The target is a DUF4123 domain-containing protein from Morganella morganii.

Target sequence: MATWRTWIKQAGGGNIYFLLNKLAQPDPVVQFYAADWVEESYPLYAGTSLSHLREQGPWLVKVKWQNLNNMAEALDTHLFPGSGWAYHSTETYEDQIIHWQRQHFVIFQGGRTDFPLI

Starting minibinder sequence: MIEVFMELDGPWVIEARVNSPRALPLLGIAISAVRRMPNATPEEADRKLREILRELVPRVDEPAVFYLTLRRRQ

Co-folded model of the target and the binder:
Amino acid sequence: MATWRTWIKQAGGGNIYFLLNKLAQPDPVVQFYAADWVEESYPLYAGTSLSHLREQGPWLVKVKWQNLNNMAEALDTHLFPGSGWAYHSTETYEDQIIHWQRQHFVIFQGGRTDFPLI
Amino acid sequence: MIEVFMELDGPWVIEARVNSPRALPLLGIAISAVRRMPNATPEEADRKLREILRELVPRVDEPAVFYLTLRRRQ
Repeated sequence: MATWRTWIKQAGGGNIYFLLNKLAQPDPVVQFYAADWVEESYPLYAGTSLSHLREQGPWLVKVKWQNLNNMAEALDTHLFPGSGWAYHSTETYEDQIIHWQRQHFVIFQGGRTDFPLI
Repeated sequence: MIEVFMELDGPWVIEARVNSPRALPLLGIAISAVRRMPNATPEEADRKLREILRELVPRVDEPAVFYLTLRRRQ
């Protein structure tokens, strides 16, 4: 049985990152900010050749450590299909931006145009 | 190993593990494609996700390994 609470506990002590779909309704980035769950956020297309789509692209969100349990309970209470997905990493928020933008450039520079991060 | 949690429609979740931070964006691309599929069952979503990852893996210069498990959320 899979729950956000269980997954967060089993992910260990690393940081929790979300990739949020800004086009989902309601806008999950706005909801995460209103809940005070956001430590850092970055529109991943900013600073790339897709910067003109930054309000329609994926947003990377680092979750506040202090709010992980409250967040997990809220997410387990409400279904947010299509709002986003999460992973953990011991690397910094800045490293996440580099990883995501580097692979995006590699895929697009290789001629693939139909798989955006959203 | 990086652990990933993705909700699907209904009570379904895909949990994933990825061997490298450099391979994680391939999963993100595959997730985005699967989420645009209309009316996909969880099994169709899981199968399509695996198919897309197999197509994307040769495009990176690093061996990428993905472990995917379709689970019921409660």

All structures and binding outcomes described here are computed predictions, not measurements.

What does L56W do in the binder's second helix? The mutant ranks about level with the starting design, so Leu56 stays. Leucine has no persistent contact with the target, whereas the larger tryptophan reaches the target's Ile107 and Arg112. Touching more of the target does not by itself make a better design.

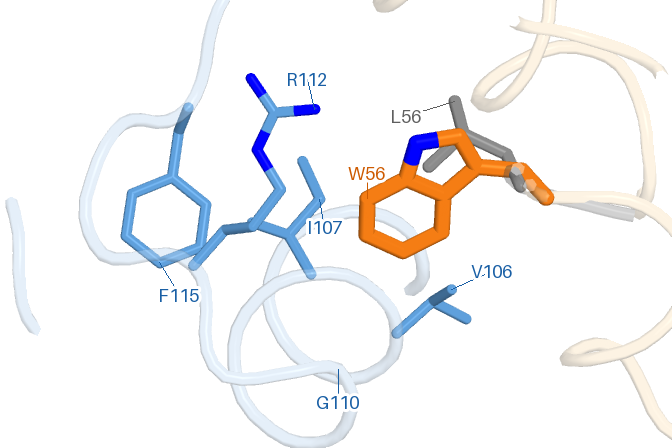
L56W, with the old side chain in gray, the new one in orange, and target residues including Ile107, Arg112 and Phe115 in blue. In every panel, a dashed line is a polar contact in that particular model; the text goes by what most predictions agree on, which may be fewer bonds.

What happens when F5L in the first strand is paired with R59N in the second helix? The pair is predicted to destabilize the complex severely and is dropped. Binder Phe5 rests against the target's Ala2, Thr3, Trp4 and Trp7, while binder Arg59 lies against the similarly charged target Arg112. The mutant cannot be placed reliably on the target. Losing an aromatic ring beside the tryptophans is a plausible cause, although the two mutations are not separated here.

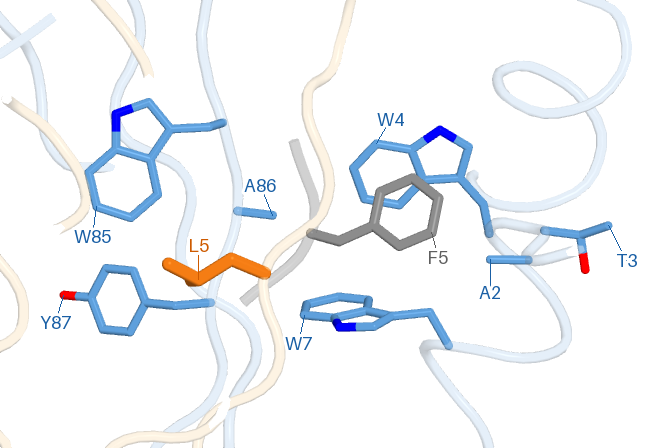
F5L among target residues including Ala2, Thr3, Trp4 and Trp7.

How does E3T in the first strand fare? It ranks higher and becomes the best design so far. Binder Glu3 lies against target His88 and pairs with it through backbone hydrogen bonds. Threonine keeps that pairing and adds side-chain hydrogen bonds to target Trp7 and His88. An uncharged polar side chain appears to suit these rings better than a carboxylate does.

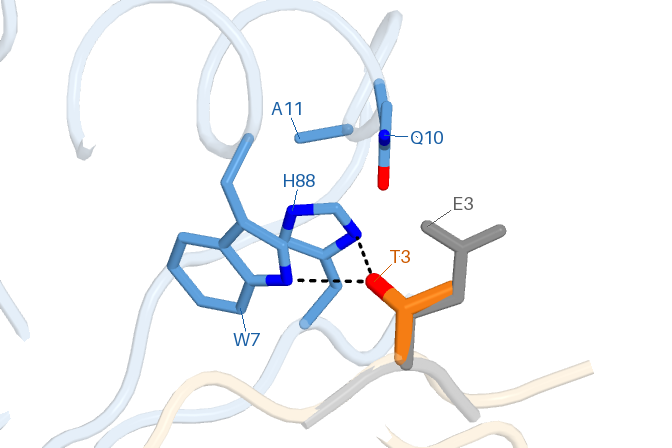
E3T with target Trp7, Gln10, Ala11 and His88.

With E3T in place, what is the effect of P25R in the first helix? It is expected to enhance affinity and is carried forward. Binder Pro25 sits against target Trp100 and Gln103. Arginine instead hydrogen-bonds to target His104, despite approaching the positive charge of target Arg102. Elsewhere, binder Ile29 gains contact with target Phe108, while binder Val4 leaves target Tyr87 and binder Pro21 leaves target Glu91 and His99. The benefit could come from the new hydrogen bond or from the helix settling differently without proline.

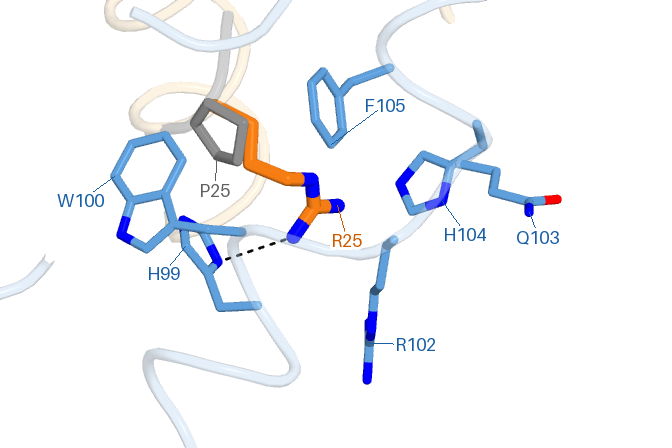
P25R beside target residues including Trp100, Arg102, Gln103 and His104.

What follows from F5V on its own? The mutant ranks far lower than the best design so far, and Phe5 is retained. This binder phenylalanine nestles against target Thr3, Trp4 and Trp7 while its backbone pairs with target Ala86. With valine, no trustworthy binding arrangement emerges. Valine generally favors strands, so this result, together with the mutant containing F5L, suggests that the site needs a broad aromatic surface beyond simple hydrophobicity.

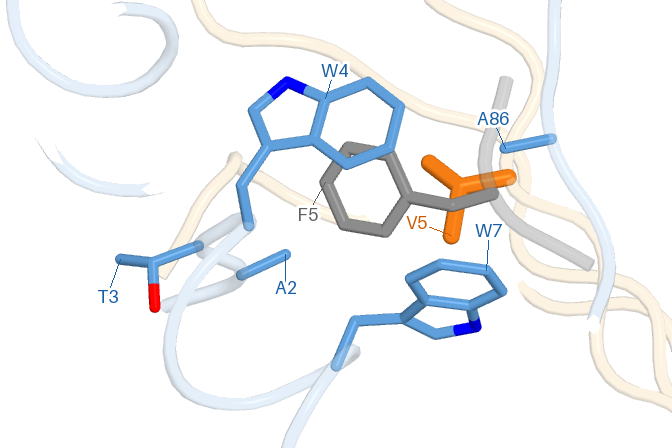
F5V laid onto the earlier design's pose, with target Ala2, Thr3, Trp4, Trp7 and Ala86.

How do L24Y and G28F act together in the first helix? They are expected to reduce affinity sharply, and neither is kept. Binder Leu24 fits among target Trp85, Tyr87, His99 and Trp100, and binder Gly28, a helical turn away, just grazes Trp85 and Trp100. The mutant's position on the target is uncertain. Added rings may overcrowd this already aromatic patch, but either mutation could be responsible.

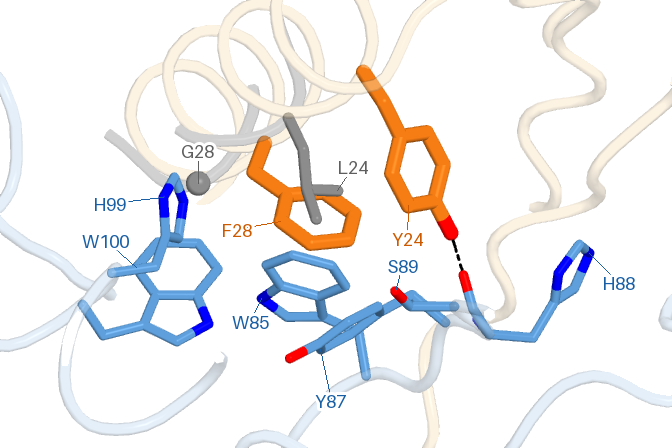
L24Y and G28F with target residues including Trp85, Tyr87, His99 and Trp100.

What about L24M alone? This mutant also ranks far lower, so Leu24 remains. Leucine's fit against target Trp85, Tyr87, His99 and Trp100 gives way to a complex that cannot be modelled with confidence. Methionine is hydrophobic and similar in volume, but unbranched and more flexible, which suggests that the patch is sensitive to side-chain shape.

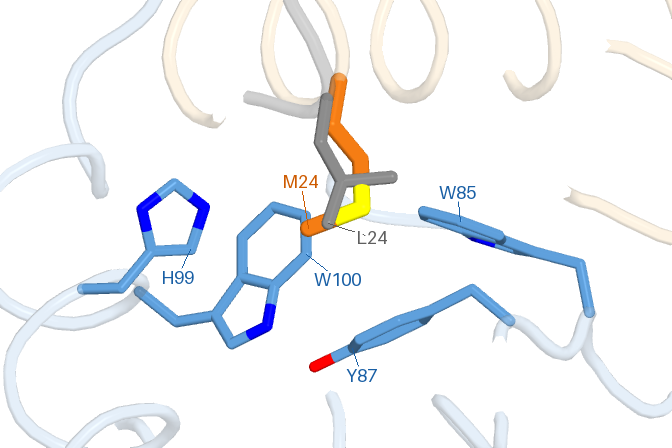
L24M with target Trp85, Tyr87, His99 and Trp100.

Back in the first strand, how does T3Q compare? Predicted affinity is essentially unchanged, and Thr3 stays. Glutamine gives up threonine's side-chain hydrogen bonds to target Trp7 and His88, but still lies against both and hydrogen-bonds to the backbone of target Gln10. Strand pairing with His88 survives, while contacts shift elsewhere. The position seems to accept different neutral polar residues, each finding its own partners.

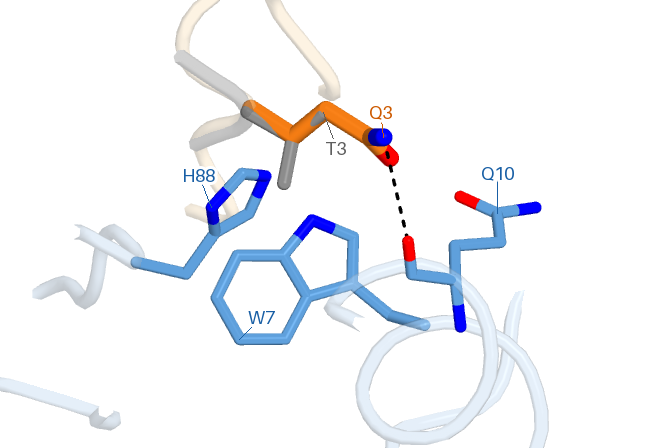
T3Q next to target Trp7, Gln10 and His88.

What comes of combining I2T in the first strand with R73F near the C-terminus? The combination is predicted to destabilize the complex and is set aside. Binder Thr2 touches target Tyr87 as isoleucine does. Binder Arg73 forms a salt bridge with target Asp76 and a hydrogen bond to the backbone of target Leu75, which phenylalanine trades for packing against target Thr3, Trp4 and His78. Binder Thr3 also loses a backbone hydrogen bond to target His88. Giving up these polar links may be the cost, though I2T could contribute.

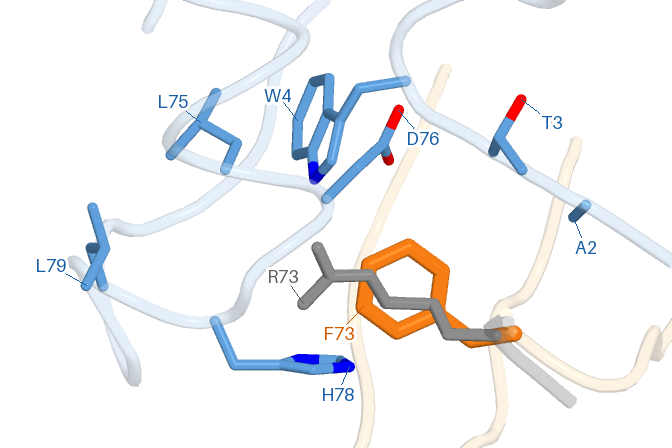
R73F among target residues including Trp4, Leu75, Asp76 and His78.

What does the charge reversal R36E do in the first helix? The ranking hardly moves, and the mutation is not adopted. Binder Arg36 only brushes target Pro116, and glutamate finds no lasting partner. Other contacts rearrange, with binder Arg25 gaining a hydrogen bond to target Gln103, for example. Charge at binder position 36 appears to matter little.

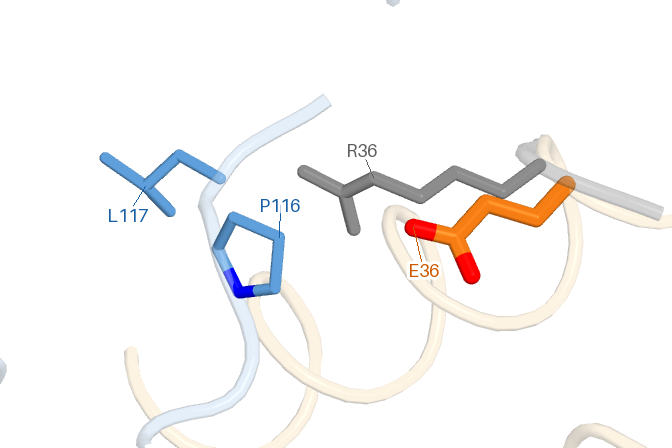
R36E with target Pro116 and Leu117.

How does the design respond to V4T in the first strand plus I52A in the second helix? A large reduction in affinity is expected, and both are discarded. Binder Val4 leans on target Trp85, whereas binder Ile52 has no regular contact with the target. The prediction offers no dependable placement for the mutant. Threonine may put a hydroxyl where a nonpolar surface is preferred, alanine may loosen the binder's own core, or both may happen.

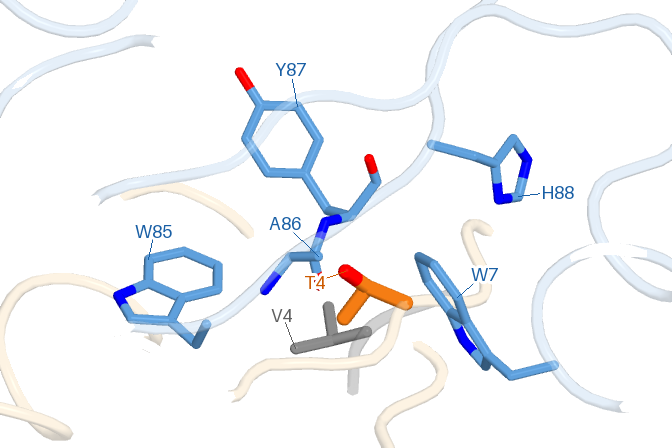
V4T laid onto the earlier design's pose, with target residues including Trp7, Trp85 and Tyr87.

Where does a mutant carrying G28V and R73H rank? It ranks far lower, leaving the best design so far unchanged. Binder Gly28 lightly touches target Trp85 and Trp100, and binder Arg73 engages target Leu75 and Asp76. The new complex is too uncertain for its contacts to be read. Valine may crowd the tryptophans, while the shorter, mostly neutral histidine is a poor substitute in a salt bridge. Neither explanation is tested alone.

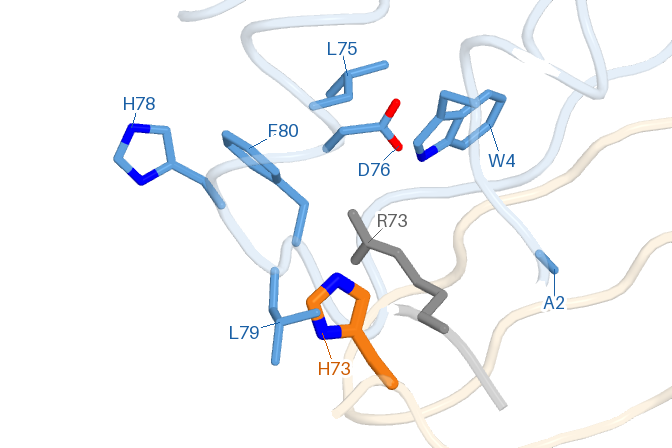
R73H laid onto the earlier design's pose, with target residues including Leu75, Asp76 and Leu79.

What is the result of D9E, in the loop after the first strand? The predicted stability of the complex is about the same, so Asp9 is kept. Aspartate skims target Pro81, the longer glutamate makes no consistent contact, and binder Val13 parts from target Ala2. Preserving the charge at the edge of the interface probably leaves little of importance changed.

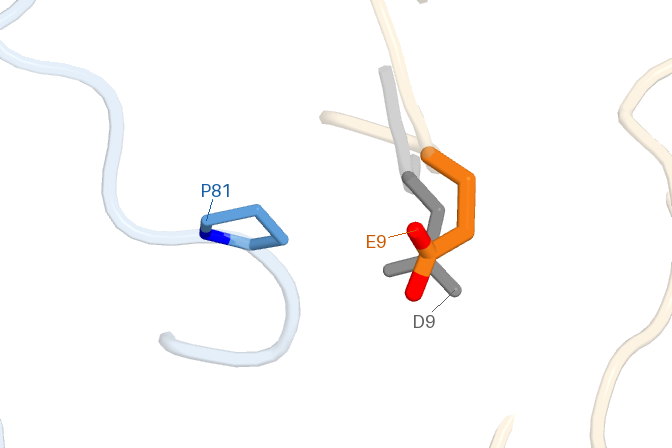
D9E with target Pro81.

What happens with R35Q in the first helix and Q74N at the C-terminus? Together they are predicted to stabilize the complex, and both join E3T and P25R in the best design so far. Binder Arg35 hydrogen-bonds to the backbone of target Gly84, whereas glutamine only grazes Gly84 and Trp85. Binder Asn74 likewise touches target Met1 less than Gln74 does. Elsewhere, the backbone of binder Val4 gains a hydrogen bond to target Trp7, binder Arg25 is no longer close to target Arg102, and binder Ile29 leaves target Phe108. The local contacts do not explain the gain, and neither mutation can be credited alone.

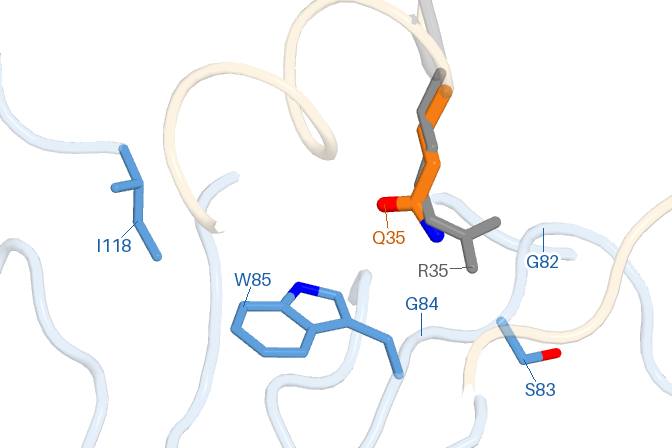
R35Q beside target residues including Gly82, Gly84, Trp85 and Ile118.

How do V65T in a loop and L70I in the third strand affect the design? The mutant ranks lower and is not kept. Neither position makes sustained contact with the target before or after. Binder Arg25 again approaches the like charge of target Arg102, but also gains packing against target Phe105, and binder Gln35 hydrogen-bonds to the backbone of target Gly84. These mixed changes give no clear explanation, and the effect may act through the binder's own fold.

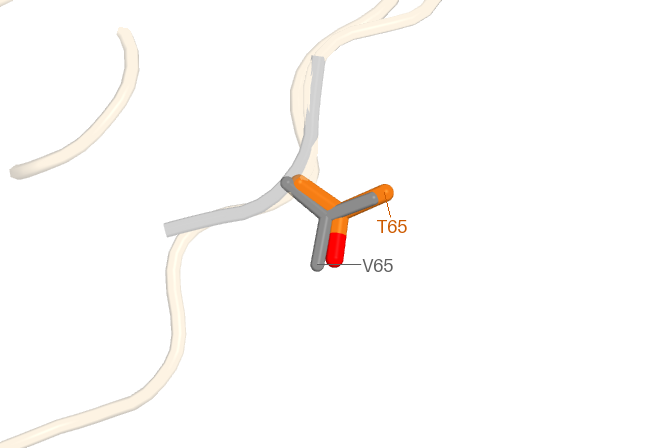
V65T, with no target residue near enough to be drawn.

What does S32E do in the first helix? It is expected to reduce affinity, so Ser32 stays. Both side chains lie against target Ile118. Glutamate adds a hydrogen bond to target Trp85, but the backbone of binder Val4 loses its bond to target Trp7. Placing a larger, charged group in these hydrophobic surroundings may cost more than the new bond returns.

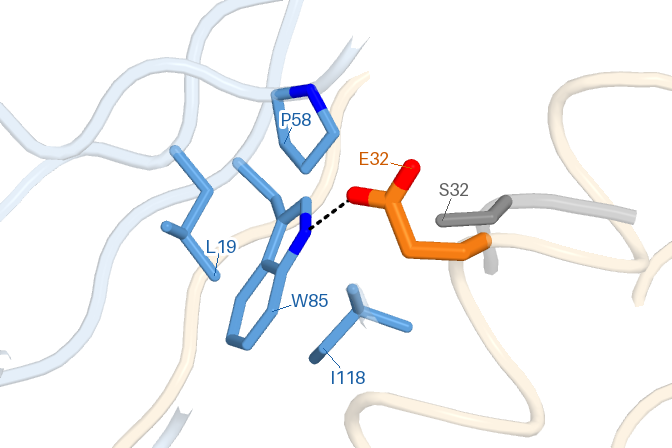
S32E with target Leu19, Pro58, Trp85 and Ile118.

The best design overall carries E3T, P25R, R35Q and Q74N. It ranks far higher than the starting design, and its interface is predicted with confidence.

Final minibinder sequence: MITVFMELDGPWVIEARVNSPRALRLLGIAISAVQRMPNATPEEADRKLREILRELVPRVDEPAVFYLTLRRRN

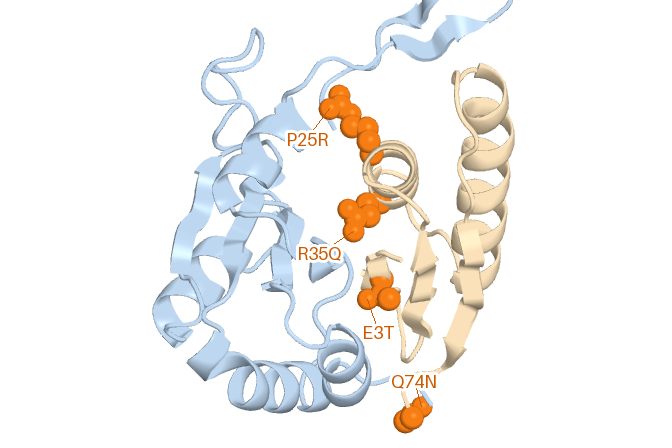
The whole final complex, with the target in pale blue, the binder in pale orange and the side chains that differ from the start as orange spheres.

Against this target, the predictions favor a binder strand that pairs with the target backbone at Ala86 and His88. That strand does best with a neutral polar residue, threonine or glutamine, at position 3 and phenylalanine at position 5, against target Trp4 and Trp7. In the binder's first helix, they favor leucine at position 24 among target Trp85, Tyr87 and Trp100, arginine over proline at 25, and small, uncharged serine at 32. Evidence from paired mutations also supports keeping the binder's nonpolar Val4, tiny Gly28 and positive Arg73, the partner of target Asp76, and adopting Gln35 with Asn74.

The predictions argue against smaller aliphatic residues at binder position 5, a reshaped side chain at 24, glutamate at 32 and, less certainly, added bulk at 28. Binder positions 9, 36 and 56 tolerate the mutations tried without benefiting from them. Residues away from the interface still call for care, since a design can rank lower even when the mutated side chains make no steady contact with the target.